Biochemist: The target is SecB, a protein-export chaperone from Alphaproteobacteria: MTEDEIVSETPNAAATGNSPKPQEINSTSLIINGQYIKELSFEVPNAPKIFQDLSKATPDIKINVDVQAKNIVENSYEVFLEISANCNVNNEQAFVLDLIYAGVFTLNINSSMLQPTLLVECPKMLFPFARNIIADISRDGGFPPIMLAPVDFDKMYNKEIDKSETGGSKD

The starting binder is a nanobody, numbered sequentially rather than by an antibody scheme: EVQLVESGGGLVQPGGSLRLSCVGSGRFYRFSVAGWYRQAPGQEPEFLARIINGIITNYADSVKGRFTISRDLAKSTVYLQMDYLKPEDTAVYYCNARRRATGEEAWGQGTQVTVSS

Folding the sequences together gives this model.
């Protein structure tokens, strides 16, 4: 019983004057070229009255997170992390917050890893910055700061893949 | 607000191909889900294809392998490439988009596709 021994063909290419063999790209890389606020809005439509109600009632905050990616050029992608927060107090709207935080990424990776890299790894890198922006703007807006819990981007991605595989002829 | 306008429909012979386009106005890039539906006279709308998060695609079994959805966010356009068309593909084709962060949804006016010899 013998373990397979990989026969390595290493020509002793002490062949002088030879052109170098084509360079094979076997490594993966991810470079963040830049990141920025693409959109930010924060509205308090019932100010200043709503602030009187804050001391008497518990705010109801609903948060939604979404991700998109688009190809710009040759292995360069813009990834959008979208976060929406809507807060109500006593059935009145306290604030509405929309943030699209974006980054440009250059990837040198296997094509089979493209989707999870763009929809999981890239948003993971953007999230701490988006989290801080949201905390700061809600605090500056006169509210207790919104402290986002970590987002499981792996779970979000796998859920979308499962839906895609089961495919529906409906909604 | 976003409005969607379809184009590229028409009359085509069985076995032929068509490419539908759907152009979104405004900040169409906000809409993480975009897709195509069709409706033949007297029937319920039928889901055909969708593209999610700009990358993930999903197809109805009836068109899998013949139809291809794609999206060019820079051109605010969603495409449906339809190959090997059959008479049963005759319908009005609609594009749809949904902004999941807010629930906002948009529909186009529809474009007629007729497959006959």
């Amino acid at each position: 019983m013998t373990e397979d021994e990989i026969v390595s063909e290493t020509p002793n290419a002490a062949a002088t004057g030879n052109s170098p063999k084509p360079q094979e790209i076997n490594s993966t890389s991810l470079i963040i070229n830049g990141q920025y606020i693409k959109e930010l809005s924060f509205e308090v439509p019932n100010a200043p009255k709503i602030f009187q109600d804050l001391s008497k009632a518990t705010p109801d905050i609903k948060i939604n997170v979404d991700v998109q990616a688009k190809n710009i050029v040759e292995n360069s992608y813009e990834v959008f992390l979208e976060i929406s927060a809507n807060c109500n107090v006593n059935n009145e709207q306290a604030f509405v917050l929309d943030l699209i935080y974006a980054g440009v990424f250059t990837l040198n990776i296997n094509s089979s890893m493209l989707q999870p890299t763009l929809l999981v790894e890239c948003p993971k890198m953007l999230f701490p910055f988006a989290r801080n922006i949201i905390a700061d703007i809600s605090r500056d807006g006169g509210f207790p700061p919104i402290m986002l819990a970590p987002v499981d981007f792996d779970k979000m991605y796998n859920k979308e893949i499962d839906k895609s595989e089961t495919g529906g002829s409906k909604d | 607000e976003v409005q969607l306008v379809e184009s590229g429909g028409g009359l085509v012979q069985p076995g032929g191909s068509l490419r539908l386009s759907c152009v979104g106005s405004g900040r169409f890039y906000r809409f993480s889900v975009a897709g195509w539906y069709r409706q033949a006279p007297g029937q319920e709308p039928e889901f055909l294809a969708r593209i999610i998060n700009g990358i993930i695609t999903n197809y109805a079994d009836s068109v899998k392998g013949r139809f291809t959805i794609s999206r060019d966010l820079a051109k605010s356009t969603v495409y449906l490439q339809m190959d090997y068309l059959k008479p049963e593909d005759t319908a009005v084709y609609y594009c749809n988009a949904r902004r999941r962060a807010t629930g906002e949804e948009a529909w186009g006016q529809g474009t007629q596709v007729t497959v006959s010899s």

How does it sit?

Structural biologist: CDR1 and CDR3 lie against SecB's strands, around Glu39, Asp66 and Glu82, while CDR2 reaches helices bearing Leu119 and Glu160. All structures and binding effects here come from prediction, not laboratory measurement.

Biochemist: Take R27T with S32N. The binder's Arg27 forms a salt bridge with SecB's Glu39, and Ser32 hydrogen-bonds to Asp66 and touches Gln68. Does the pair help or hurt?

Structural biologist: It hurts predicted binding. Thr27 has no lasting contact, and Asn32 touches SecB's Asp66 without the hydrogen bond. Either loss could be responsible.

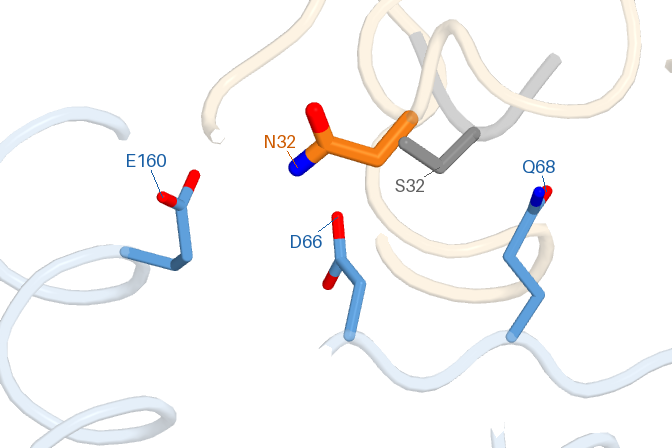
S32N near target Asp66, Gln68 and Glu160, with the old side chain gray, the new one orange and target residues blue. Each close-up shows one of several predicted models, with close polar atoms joined by dashes; the discussion ignores those that don't recur across predictions.

Biochemist: Imagine changing only that serine beside SecB's Asp66, with S32K. How would affinity compare?

Structural biologist: Predicted affinity is far lower, and no reliable binding arrangement emerges. Lysine complements aspartate's charge, but is probably too long for this spot.

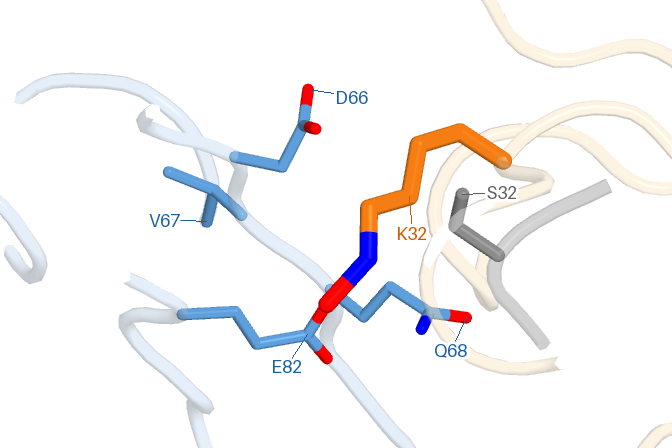
S32K with target Asp66, Val67, Gln68 and Glu82.

Biochemist: The binder's Ile52 rests against SecB's Glu160. Is I52L an upgrade?

Structural biologist: Yes, a predicted upgrade, and it becomes the best design so far. Leu52 only grazes that glutamate, and neighboring Asn53 loses its hydrogen bond to SecB's Asp66, so the contacts don't explain the gain.

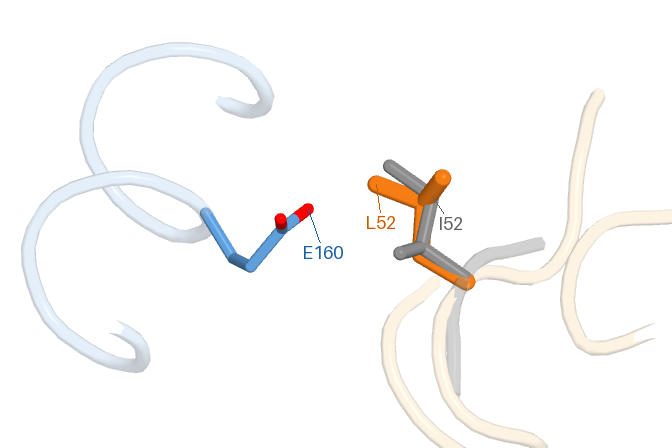
I52L beside target Glu160.

Biochemist: Next, R27K with L52H, replacing the arginine paired with SecB's Glu39 and the leucine near Glu160. Would that mature affinity?

Structural biologist: No, modelled affinity erodes sharply. His52 gains a hydrogen bond to SecB's Glu160, but Lys27 hardly reaches Glu39. Lysine keeps the charge while lacking arginine's reach and broad bonding tip, which may matter, though histidine could share the blame.

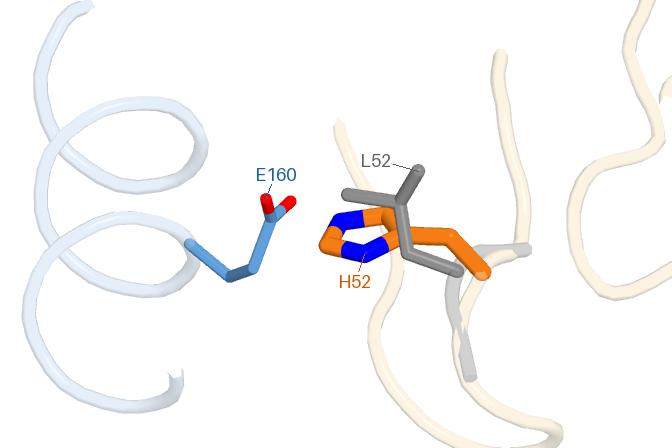
L52H beside target Glu160.

Biochemist: The binder's Ile55 nestles against SecB's Gln115, Leu118 and Leu119, and Arg100 pairs with Asp66 and Glu160. Does I55E with R100G lose affinity?

Structural biologist: Yes, the predicted loss is large, with no dependable placement on the target. Putting a charge against leucines and deleting two salt bridges are both plausible causes.

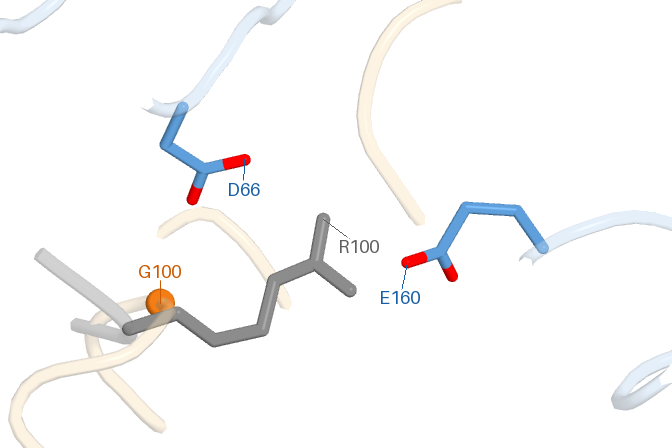
R100G with target Asp66 and Glu160, the variant overlaid on the earlier design's pose.

Biochemist: Now R50E with N53S. The binder's Arg50 has no persistent partner, while Asn53 bonds to SecB's backbone at Val67 and Ala69 and touches Leu119. Is this an upgrade over the best design so far?

Structural biologist: Yes, it's predicted to bind better, so both mutations join Leu52. Ser53 keeps those contacts, adds one with SecB's Gln68 and hydrogen-bonds to Glu160. The binder's Glu50 touches SecB's Lys170. A compact hydroxyl may fit better between strand and helix, but either mutation could carry the gain.

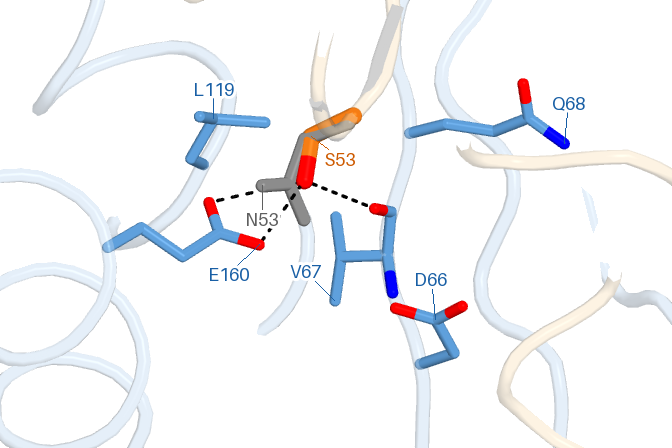
N53S among target Asp66, Val67, Gln68, Leu119 and Glu160.

Biochemist: The binder's Phe31 just brushes SecB's Gln68, and Arg99 pairs with Glu82. Do F31I and R99Q help or hurt?

Structural biologist: They hurt badly in the prediction. Ile31 remains marginal, Gln99 finds no stable partner, and the binder's Ala101 slips off SecB's Glu82. Neutral glutamine cannot replace the salt bridge, the likeliest cost, although losing the ring may count too.

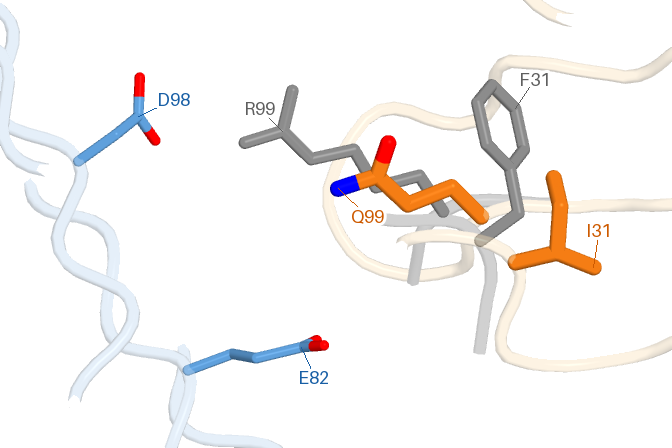
R99Q and F31I with target Glu82 and Asp98.

Biochemist: Suppose we have S32H with N58S. The binder's Ser32 bonds to SecB's Asp66, while Asn58 bonds to Ser164 and touches Lys170. Where does affinity land?

Structural biologist: Much lower, as computed. His32 hydrogen-bonds to SecB's Asp66 and Glu82, but the binder's Tyr29 loses contact with Lys38 and Phe80, and Ser58 merely touches Ser164. Extra bulk at 32 may displace CDR1, consistent with the asparagine and lysine results, though the lost bond at 58 could contribute.

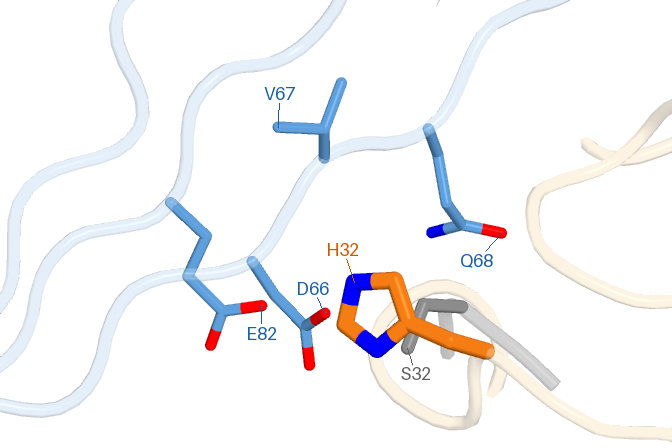
S32H with target Asp66, Val67, Gln68 and Glu82.

Biochemist: The binder's Tyr29 lies against SecB's Lys38, Glu39 and Phe80, hydrogen-bonding to Glu39 and, through backbone, to Gln68. Is Y29F an upgrade?

Structural biologist: No, a steep predicted downgrade, without a trustworthy docked position. Only the hydroxyl is removed, which suggests that its bond to the target's Glu39 helps anchor the loop.

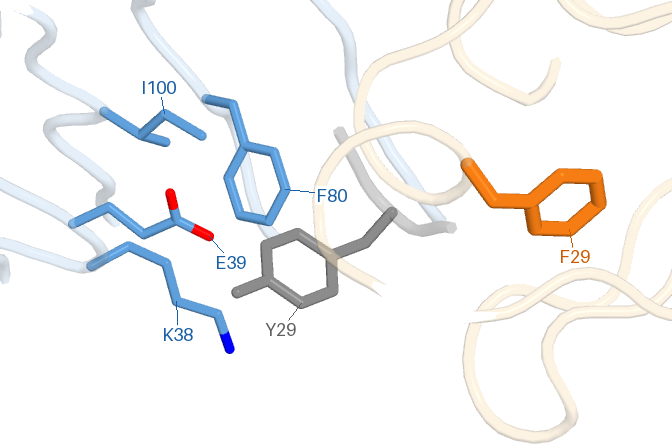
Y29F with target Lys38, Glu39, Phe80 and Ile100, the variant overlaid on the earlier design's pose.

Biochemist: What about R27K with F31M, changing the arginine bridging to SecB's Glu39 and the ring near Gln68? Is that affinity-maturing?

Structural biologist: No, expected affinity falls a long way. Neither new residue holds a contact, and the binder's Tyr29 loses its packing against SecB's Glu39 and Phe80. Both mutations may unsettle CDR1.

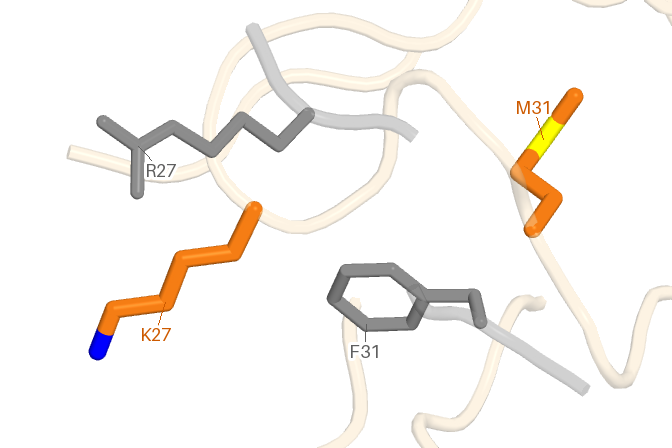
R27K and F31M, with the old binder overlaid on the new pose and no target residue near enough to draw.

Biochemist: Now Y29F with R30N. Both original residues engage SecB's Glu39, the arginine through a salt bridge. Does this variant lose affinity?

Structural biologist: Yes, predicted affinity drops, though less than with Y29F alone. Phe29 contacts SecB's Lys38, Phe80 and Ile100, while Asn30 hydrogen-bonds to Glu82. That new bond may partly compensate, but neither residue holds Glu39.

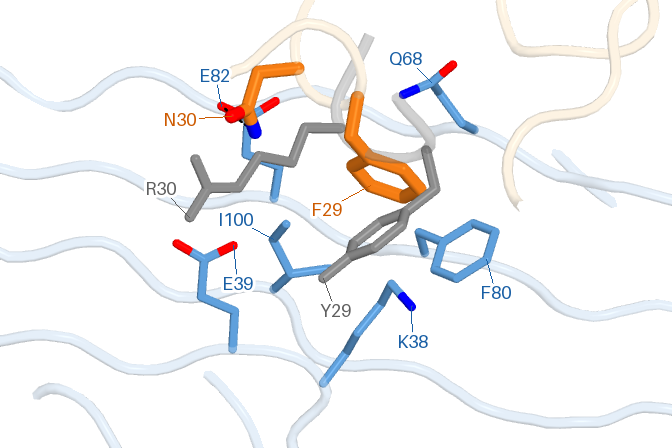
Y29F and R30N with target Lys38, Glu39, Gln68, Phe80, Glu82 and Ile100.

Biochemist: Y29R with R100E replaces the tyrosine on SecB's Glu39 and the arginine between Asp66 and Glu160. Does it beat the best design so far?

Structural biologist: No, it's predicted to be far worse, and its placement is uncertain. The binder's Glu100 would face two like charges, and Arg29 lacks the ring that packed against the target. Either could be enough.

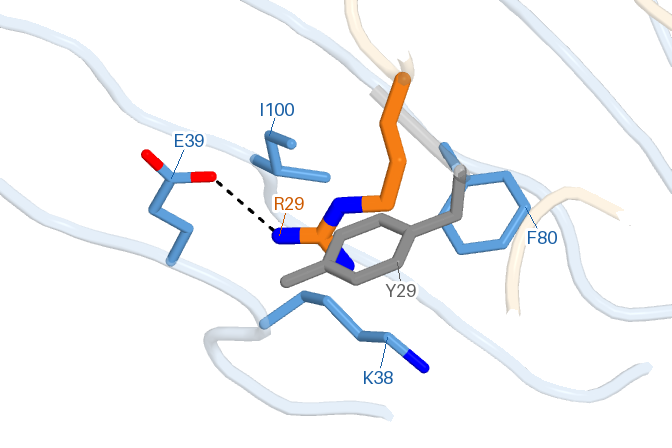
Y29R with target Lys38, Glu39, Phe80 and Ile100.

Biochemist: The binder's Asn58 bonds to SecB's Ser164, and Ala101 touches Glu82. Do N58Y and A101R help or hurt?

Structural biologist: They hurt modelled binding greatly. Tyr58 rests on SecB's Ser164 and Gly168 without the hydrogen bond, and Arg101 lies against Asn64 and Asp66 without forming a salt bridge. The binder's Ser53 also loses its bond to Glu160, so the added bulk may disturb the fit.

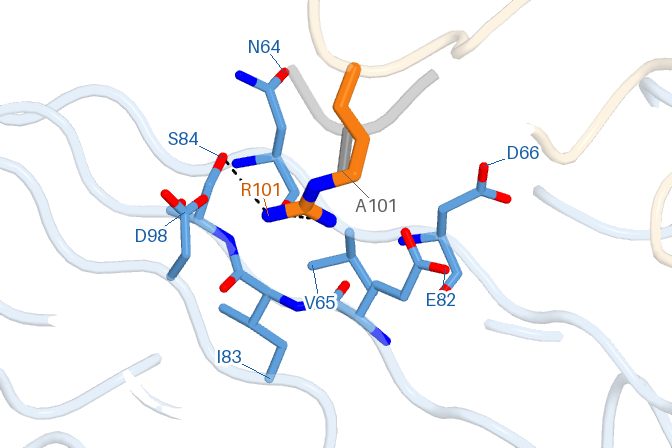
A101R with target Asn64, Asp66, Glu82, Ser84 and Asp98.

Biochemist: Picture F31Y with T102H. The binder's Phe31 skims SecB's Gln68, and Thr102 scarcely meets Glu82, Ser84 and Asp98. How does affinity compare?

Structural biologist: Predicted affinity is higher, and both mutations carry forward. Tyr31 stays marginal, while His102 settles against SecB's Ser84 and Asp98, hydrogen-bonding to the aspartate. Histidine's longer reach is the likelier explanation, though neither mutation appears alone.

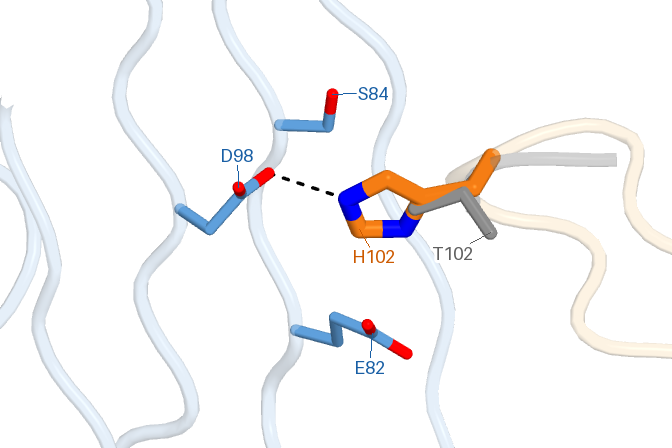
T102H with target Glu82, Ser84 and Asp98.

Biochemist: Consider Y29L with I55F. The binder's Tyr29 bonds to SecB's Glu39, and Ile55 sits against Ala69, Gln115, Leu118 and Leu119. An upgrade?

Structural biologist: No, a major predicted downgrade. Leu29 keeps some packing but cannot bond to SecB's Glu39, and the binder's Arg27 loses its salt bridge there. Phe55 trades the target's Leu119 for Lys70 and Tyr77, perhaps because the ring is too bulky for isoleucine's place.

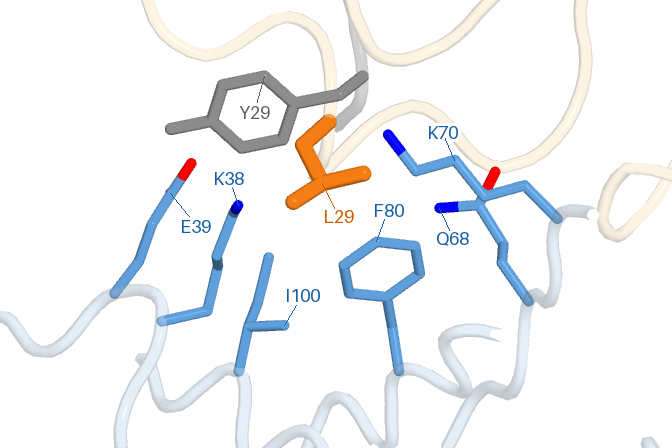
Y29L with target Lys38, Glu39, Gln68, Lys70, Phe80 and Ile100.

Biochemist: And Y31L with I55T, replacing the ring near SecB's Gln68 and the isoleucine on its leucines? Would that mature affinity?

Structural biologist: No, computed affinity erodes severely, with no convincing pose. Threonine is probably too small and polar for that patch. Every variant lacking a ring at binder position 31 also fares badly, but always alongside another mutation.

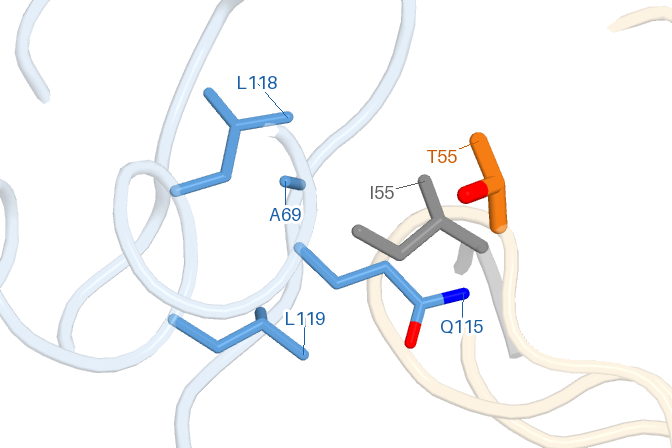
I55T with target Ala69, Gln115, Leu118 and Leu119, the variant overlaid on the earlier design's pose.

Biochemist: Which design is best overall?

Structural biologist: The one carrying F31Y, R50E, I52L, N53S and T102H. It is predicted to bind far better than the start, with a confidently modelled interface. Its sequence is: EVQLVESGGGLVQPGGSLRLSCVGSGRFYRYSVAGWYRQAPGQEPEFLAEILSGIITNYADSVKGRFTISRDLAKSTVYLQMDYLKPEDTAVYYCNARRRAHGEEAWGQGTQVTVSS

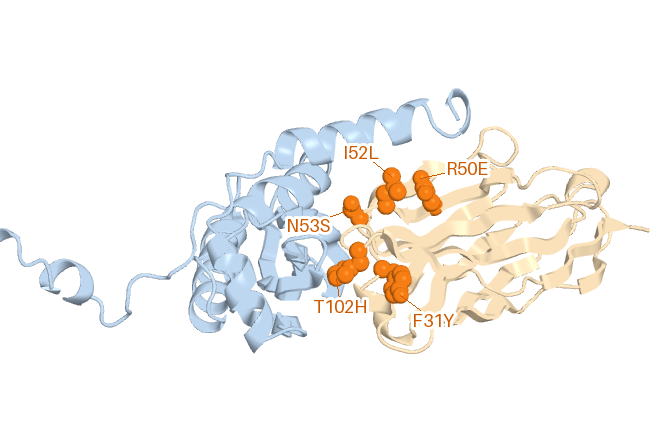
The final complex, with SecB pale blue, the binder pale orange and side chains that differ from the start as orange spheres.

Biochemist: So what does this target want from a binder?

Structural biologist: The predictions favor arginines facing SecB's acidic residues: binder positions 27 and 30 at Glu39, 99 at Glu82, and 100 at Asp66 and Glu160. They favor tyrosine at 29, for both packing and its hydroxyl, and small serines at 32 and 53 that bond to the strand bearing SecB's Asp66 and Val67.

Along the helices, they favor leucine at binder position 52, isoleucines at 55 and 56 against SecB's Leu119, and asparagine at 58 bonding to Ser164. Histidine at binder position 102 extends the interface to SecB's Asp98. Its companion Tyr31, like Glu50 with Ser53, is supported only as part of a pair.

They argue against enlarging position 32 or removing Tyr29's hydroxyl. Less certainly, since these changes come in pairs, they disfavor replacing the bridging arginines, even with lysine at 27, losing the ring at 31, adding bulk at 58 or 101, or making 55 polar or aromatic.